# Designing a minibinder against a cyclic nucleotide-binding domain

The target is a cyclic nucleotide-binding domain-containing protein from a Planctomycetota bacterium, possibly just one domain of it.

Target sequence: MLDLDSLRQKMLFLGLSDGQLQQVASIARTRTFRQGETIVQREQLDDTLYVIERGSAELRVPDDEGSEQVVSVFEKGSYVDEGYAGDFFGEFSLVGLEAWSGSVISREKTVLLELKRDDLYELFSRDVDLQIGMILNIARVLSRRLRLRNRQT

Starting binder: DDDDDDDILARLLRVVARLRELLVDIMARFRRGGNDSDFRRTIEMVERVMGILDDILDEARKRFGKG

Predicted complex (target, then binder):
Amino acid sequence: MLDLDSLRQKMLFLGLSDGQLQQVASIARTRTFRQGETIVQREQLDDTLYVIERGSAELRVPDDEGSEQVVSVFEKGSYVDEGYAGDFFGEFSLVGLEAWSGSVISREKTVLLELKRDDLYELFSRDVDLQIGMILNIARVLSRRLRLRNRQT
Amino acid sequence: DDDDDDDILARLLRVVARLRELLVDIMARFRRGGNDSDFRRTIEMVERVMGILDDILDEARKRFGKG
């Protein structure tokens, strides 16, 4: 059973009311992964937004020589900072059914919340303030991720 | 390495464009159905979030437009 205090602390859900958090909890599925387990495989078609409930994961992308490079780390309670992308991934699922450009690997025992695109859109149709709030939270994270990339020379 | 950065930025832009579409849809819905004081507050919030998305697009243009 998801704890509302834990949900309230997630970057994706900042500022949501208790009622809105309950609606999110009603569509979330929990999955547990062991250290080193693949959460999402490169080129997997996917419609899921993932939130780190506990633990951490990393996005790996092969370089030109086929060696996998860690390009982002996601972890509970992480701020967006150099090398760290916050506590959610897979927001690309809002675009549609899309293939992943890299694999997401569990760095330690990790618990994820899974939010399916269609369930999110149904929730949005019932609560426009929830929709606006989640879009704001996603936008803030994307803005920070982009700004960190633009500091690279 | 540069190709990986371009792909990540392109995917980010598609997400931002999708989020923008969702906000435009909200504004269209409220034009048809909004009728109280919360209407103005909601539109103001949407406009603020649109501004953030536009800033993201402008920042990404700087990255893609360098050449």
């Amino acid at each position: 059973m998801l704890d509302l205090d834990s949900l309230r602390q997630k970057m994706l859900f900042l500022g949501l009311s208790d009622g809105q958090l309950q609606q999110v909890a009603s569509i979330a599925r929990t999955r547990t992964f062991r250290q080193g387990e693949t959460i999402v495989q490169r080129e997997q078609l996917d419609d899921t937004l993932y939130v780190i409930e506990r633990g951490s994961a990393e996005l790996r992308v092969p370089d030109d020589e086929g060696s996998e490079q860690v390009v982002s780390v996601f972890e509970k309670g992480s701020y967006v900072d150099e090398g760290y992308a916050g506590d959610f991934f897979g927001e690309f699922s809002l675009v549609g059914l899309e293939a992943w450009s890299g694999s997401v690997i569990s760095r330690e025992k990790t618990v994820l919340l899974e939010l399916k695109r269609d369930d999110l859109y149904e929730l949005f149709s019932r609560d426009v303030d929830l929709q606006i709030g989640m879009i704001l939270n996603i936008a803030r994270v994307l803005s920070r991720r982009l700004r960190l990339r633009n500091r690279q020379t | 390495d540069d190709d990986d950065d371009d792909d990540i930025l392109a995917r980010l832009l598609r997400v931002v464009a999708r989020l923008r579409e969702l906000l435009v849809d909200i504004m269209a819905r409220f034009r048809r159905g909004g009728n109280d004081s919360d209407f103005r507050r909601t539109i103001e919030m949407v406009e603020r979030v649109m501004g953030i998305l536009d800033d993201i697009l402008d920042e990404a243009r700087k990255r893609f437009g360098k050449g």

Every structure and binding effect described here is predicted by computation, not measured.

## The binder's second helix

What does Asp36Thr + Ala60Gly, both in the second helix, do to the starting binder?

Result: The predicted effect is positive, and the pair becomes the running best. The starting binder has no reliable placement on the target, but this one does. Thr36 makes no lasting contact and Gly60 only grazes the target's Leu146, so direct contacts do not explain the gain, and neither edit can be credited alone.

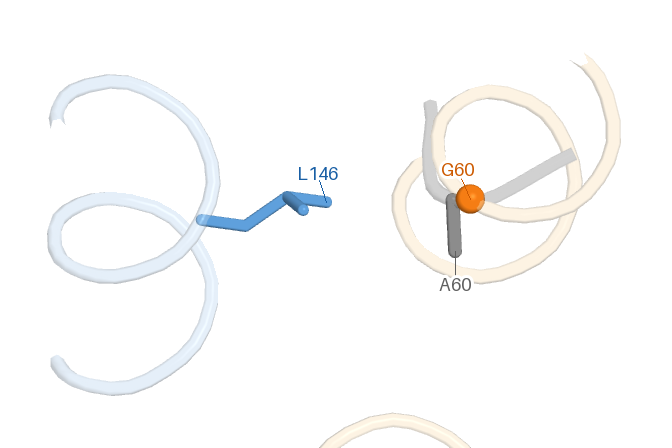
Ala60Gly beside the target's Leu146, with the old side chain in gray, the new in orange and target residues in blue. Only one of the repeated predictions is pictured each time, with dashes for its possible hydrogen bonds; the description keeps to bonds found in a majority of the models.

How does Ile56Tyr compare with that running best?

Result: Predicted affinity falls sharply, and Ile56 stays. It rests against the target's Ala139 and Ser143, small residues that let a helix come close. With tyrosine the model cannot settle on a placement, probably because the ring is too bulky for so close an approach.

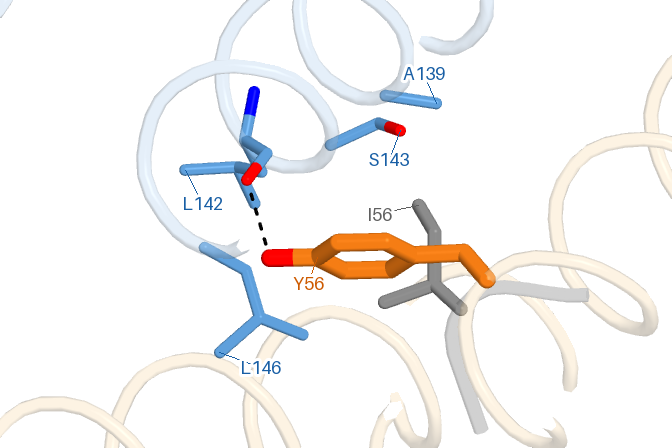
Ile56Tyr with the target's Ala139, Leu142, Ser143 and Leu146.

What about a smaller ring, Ile56His?

Result: This variant is expected to be a weaker binder, though the drop is smaller than with tyrosine. Isoleucine's fit against the target's Ala139 and Ser143 again gives way to an uncertain placement. Both rings are flat and carry polar groups, suggesting that this spot prefers a compact aliphatic side chain.

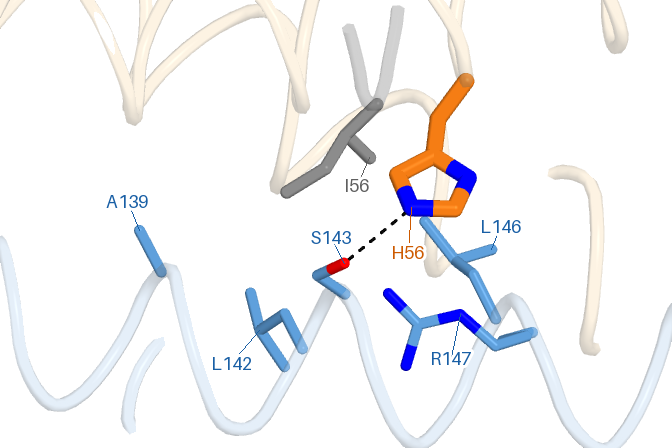
Ile56His with the target's Ala139, Leu142, Ser143, Leu146 and Arg147.

One turn further on, what does Glu59Asp do?

Result: Predicted affinity is about the same, so the running best keeps Glu59. Glutamate lies against the target's Leu146 and hydrogen-bonds to its Asn150, while the shorter aspartate hardly reaches either. Those contacts may be worth little, or shifts elsewhere may offset their loss: the binder's Leu9 meets the target's Arg149, although its Ile26 leaves the target's Ile132.

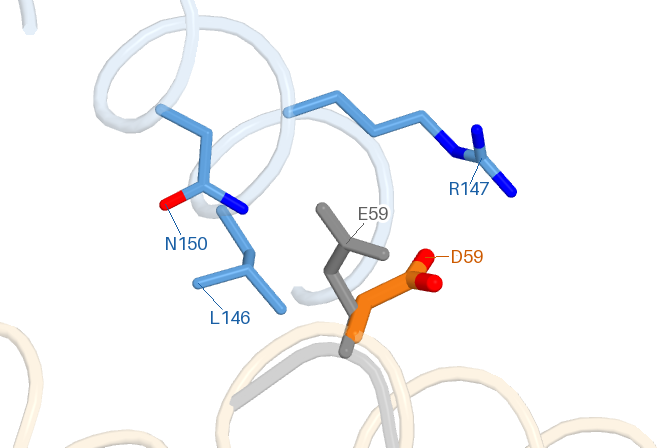
Glu59Asp with the target's Leu146, Arg147 and Asn150.

## Along the first helix

Does Arg11Lys, which keeps the positive charge, make a difference?

Result: The predicted effect is neutral, and the edit is not kept. Arginine forms a salt bridge with the target's Glu98, hydrogen-bonds to the backbone of its Ala99 and leans on its Ser101. Lysine keeps the backbone bond and hydrogen-bonds to Ser101, but drops the salt bridge, which therefore seems dispensable.

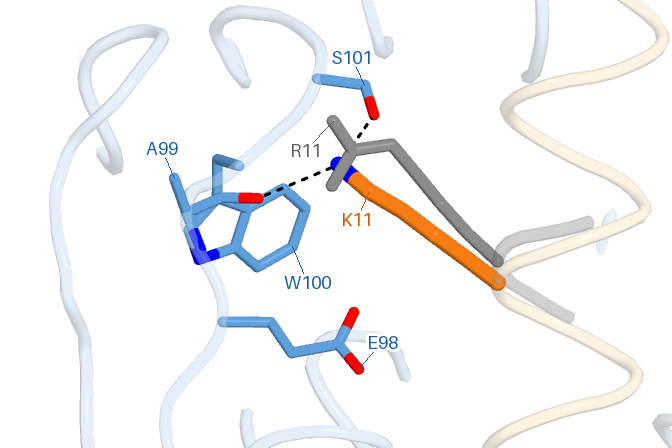
Arg11Lys with the target's Glu98, Ala99, Trp100 and Ser101.

What happens with Leu9Tyr + Arg18Thr?

Result: The binder is less likely to bind, by the model, and both edits are dropped. Tyr9 keeps leucine's contact with the target's Leu146 and adds a hydrogen bond to its Asn150, while Thr18 touches its Val95 as arginine does. However, the binder's Glu59 loses those same partners, Leu146 and Asn150, and its Leu12 moves off the target's Leu142. The rearrangement may cost more than the new bond earns, but the blame cannot be assigned to either edit.

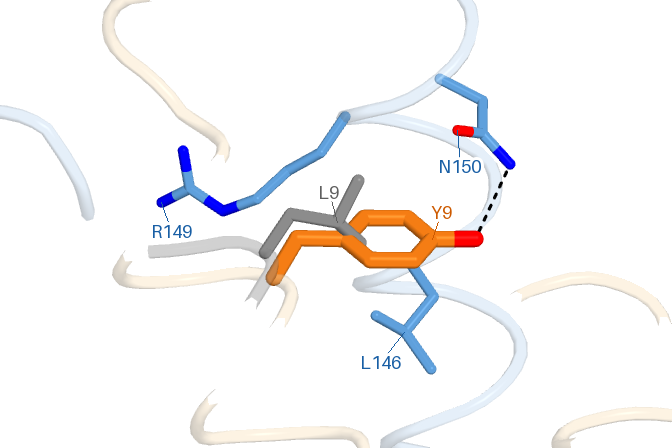
Leu9Tyr with the target's Leu146, Arg149 and Asn150.

And Arg14Tyr on its own?

Result: Predicted affinity holds roughly steady, so Arg14 remains. Its salt bridge with the target's Glu98 is exchanged for a hydrogen bond and ring contact with the same residue. This target loop apparently accepts a neutral partner about as readily as a charged one.

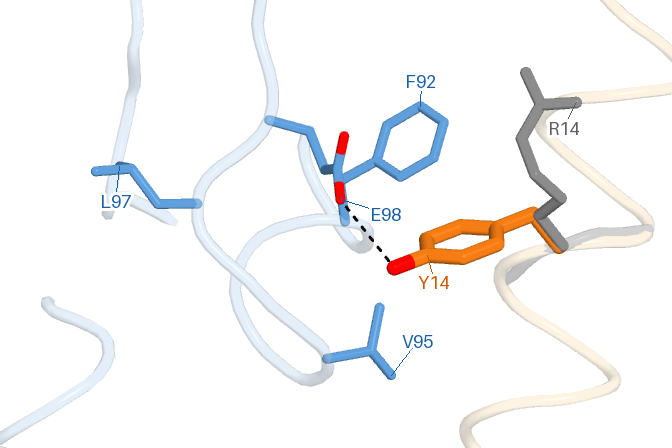
Arg14Tyr with the target's Phe92, Val95, Leu97 and Glu98.

How does a swap between isomers, Leu23Ile, fare?

Result: The predicted effect is negative, and Leu23 is retained. Leucine sits against the target's Ile135, whereas the isoleucine variant has no dependable placement. The side chains are equal in size, so shape is the likely cause: isoleucine branches closer to the backbone and suits a helix somewhat less well.

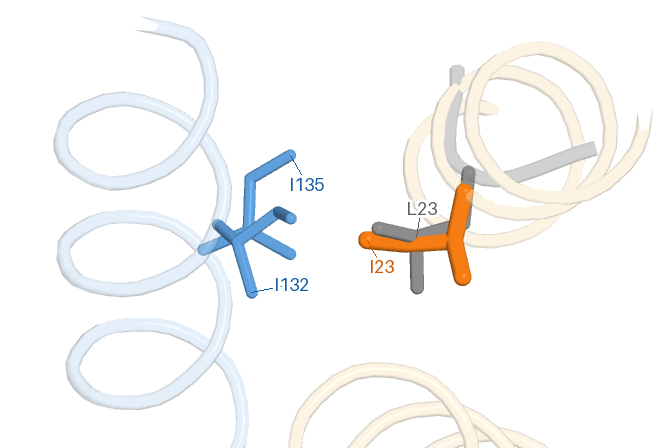
Leu23Ile with the target's Ile132 and Ile135.

What follows from Val15Ile + Leu19Glu?

Result: This design is expected to be a much weaker binder and is set aside. In the running best, Val15 meets the target's Phe92 and Leu142, and Leu19 nestles among its Val95, Ile135 and Ile138. After the edits the model cannot place the binder with confidence. Burying a charge among those hydrocarbons is a plausible cause, though this step does not separate it from the added bulk at position 15.

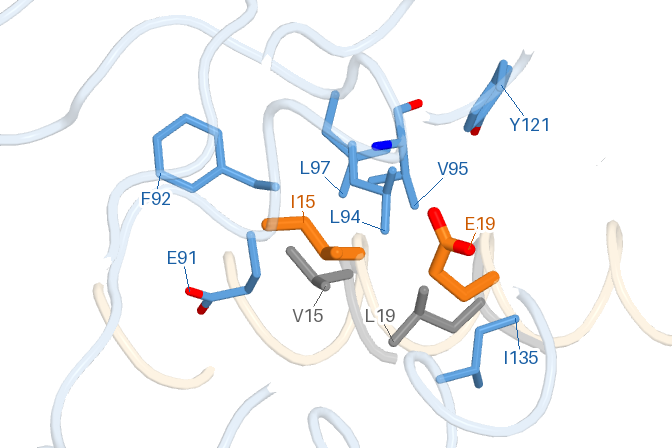
Val15Ile + Leu19Glu, laid onto the earlier design's pose, with the target's Glu91, Phe92, Leu94, Val95, Leu97, Tyr121 and Ile135.

Back at position 11, what does the uncharged Arg11Met do?

Result: Predicted affinity rises, and Met11 joins the running best. Arginine's contacts with the target's Glu98, Ala99 and Ser101 all disappear, and methionine merely brushes its Phe92. Elsewhere, the binder's Arg63 gains a hydrogen bond to the target's Asn150. The contacts do not fully explain the gain. Since lysine changes little, one possibility is that either charged side chain pays more to shed water here than its bonds return.

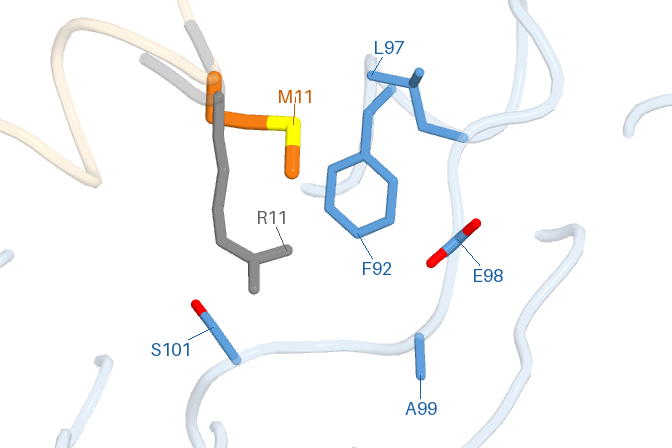
Arg11Met with the target's Phe92, Leu97, Glu98, Ala99 and Ser101.

## The binder's N-terminal end

What is the effect of Asp4Ile, within the opening run of aspartates?

Result: The new design is more likely to bind, by the model, and becomes the running best. Aspartate only skims the target's Val61 and Pro62, while isoleucine settles against its Val61, Asp63 and Gln69, on the strands. The edit probably helps by covering nonpolar surface and removing a negative charge near the target's Asp63 and Asp64. The binder's Ile52 also comes to rest on the target's Ala139, while its Leu19 loses touch with the target's Ile138.

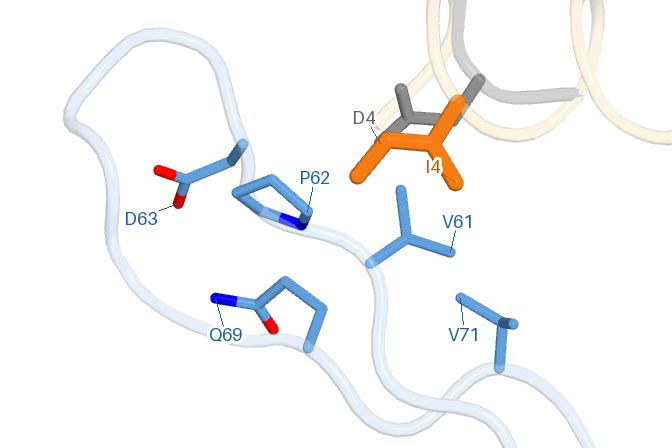
Asp4Ile with the target's Val61, Pro62, Asp63, Gln69 and Val71.

## Across both binder helices

How does the second helix respond to Ile52Glu?

Result: The predicted effect is strongly negative, so Ile52 stays. Isoleucine covers the target's Ala139, but glutamate gives that up and only just reaches its Arg147. Contacts shift across the interface, with the binder's Leu12, Ile26 and Thr42 losing the target's Leu142, Val128 and Asp129, respectively. Nearby target arginines seem unable to compensate for a charge at this nonpolar spot.

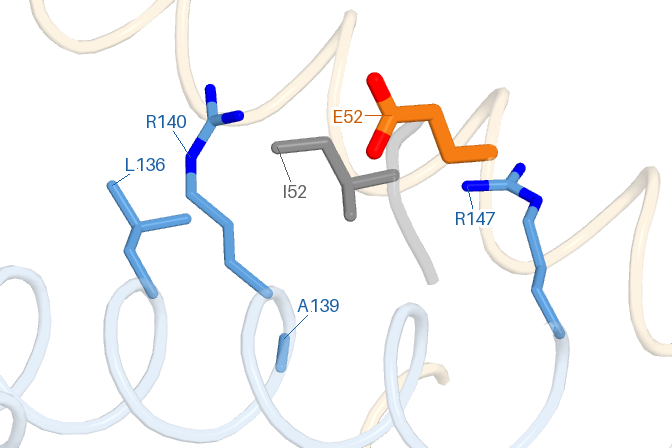
Ile52Glu with the target's Leu136, Ala139, Arg140 and Arg147.

What does Leu19Thr do in the first helix?

Result: Predicted affinity drops steeply, and the edit is discarded. Leucine spans the target's Val95 and Ile135, and with the shorter, polar threonine no convincing placement emerges. Here position 19 changes alone, with no charge introduced. Together with the earlier glutamate variant, this suggests that it needs a sizeable hydrophobic side chain.

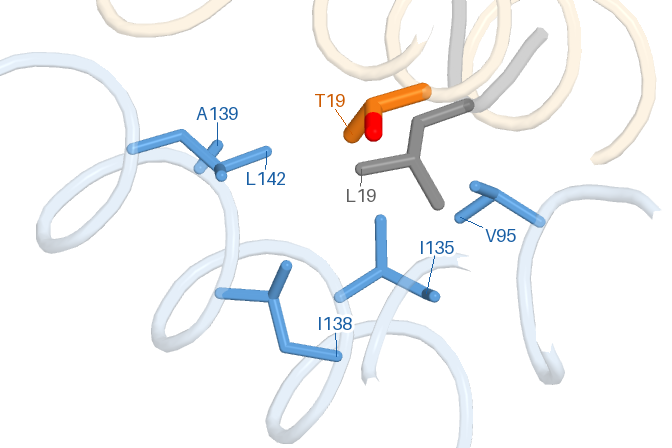
Leu19Thr with the target's Val95, Ile135, Ile138, Ala139 and Leu142.

With Met11 and Ile4 now in place, how does Ile56Tyr fare?

Result: Again the variant is expected to be a far weaker binder, and Ile56 is kept. Isoleucine now touches the target's Leu142 as well as Ala139 and Ser143, while tyrosine once more leaves the placement unresolved. The same outcome in both backgrounds points to a local problem of fit.

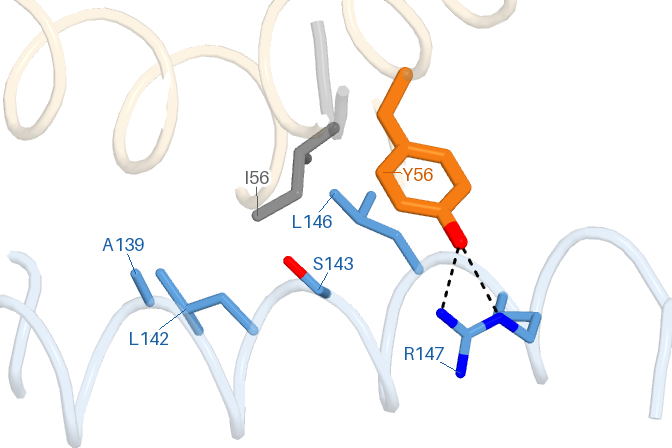
Ile56Tyr with the target's Ala139, Leu142, Ser143, Leu146 and Arg147.

What comes of Arg18Val + Thr42Lys, one edit in each helix?

Result: This pair is much less likely to bind, by the model, and is not carried forward. Val18 still meets the target's Val95, and Lys42 turns threonine's hydrogen bond with the target's Asp129 into a salt bridge. Yet the binder's Ile4 slips off the target's Asp63 and Gln69, and its Val16 off the target's Leu142. Despite some new contacts along the first helix, the binder may be seated less well. Neither edit is tested alone, so either could be responsible.

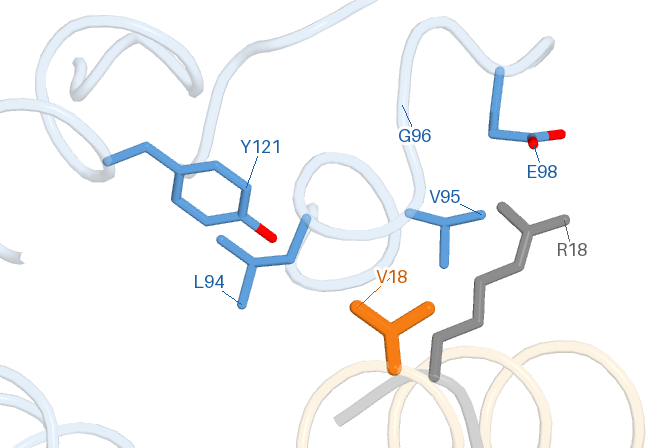
Arg18Val with the target's Leu94, Val95, Gly96, Glu98 and Tyr121.

What happens with Leu12Arg, in the first helix?

Result: Predicted affinity falls a long way, and the running best stands. Leucine lies against the target's Leu142 and Leu146, whereas the arginine variant cannot be placed reliably. Arginine probably fails both by bringing a charge onto those leucines and by approaching the target's Arg145 and Arg149.

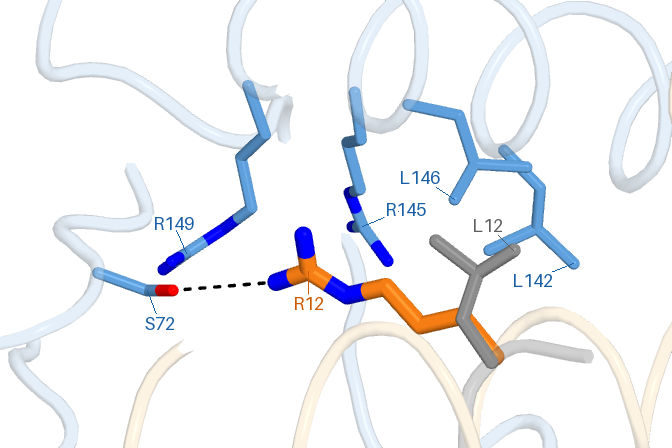
Leu12Arg with the target's Ser72, Leu142, Arg145, Leu146 and Arg149.

## What the target wants from a binder

The overall best design carries Asp4Ile + Arg11Met + Asp36Thr + Ala60Gly. It is expected to be a much stronger binder than the start, and its interface is modelled with confidence.

Final binder: DDDIDDDILAMLLRVVARLRELLVDIMARFRRGGNTSDFRRTIEMVERVMGILDDILDEGRKRFGKG

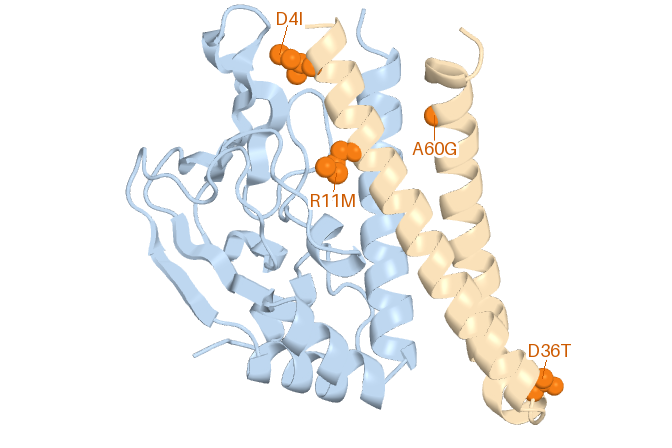
The whole final complex, with the target in pale blue, the binder in pale orange and side chains that differ from the start as orange spheres.

The predictions favor two binder helices laying aliphatic side chains along the target's helical surface from Val128 to Leu146, and against its Phe92 and Val95. In the first helix, that means leucine at positions 12, 19 and 23, facing the target's Leu142 and Leu146, Val95 and Ile135, and Ile135, respectively. In the second, it means isoleucine at 52 and 56, over the target's Ala139. The binder's Ile8, Val16, Ile26, Phe30, Met45, Val46, Val49 and Leu53 extend this surface, though no step tests them.

At the edges, the predictions favor isoleucine at binder position 4, against the target's strands, and methionine over a positive charge at 11. Positions 14 and 59 tolerate the alternatives tried, and a new hydrogen bond or salt bridge does not guarantee a predicted gain. The edits to avoid, by the model, are a charge at 12 or 52, a small or polar side chain at 19, branching near the backbone at 23, and a ring at 56.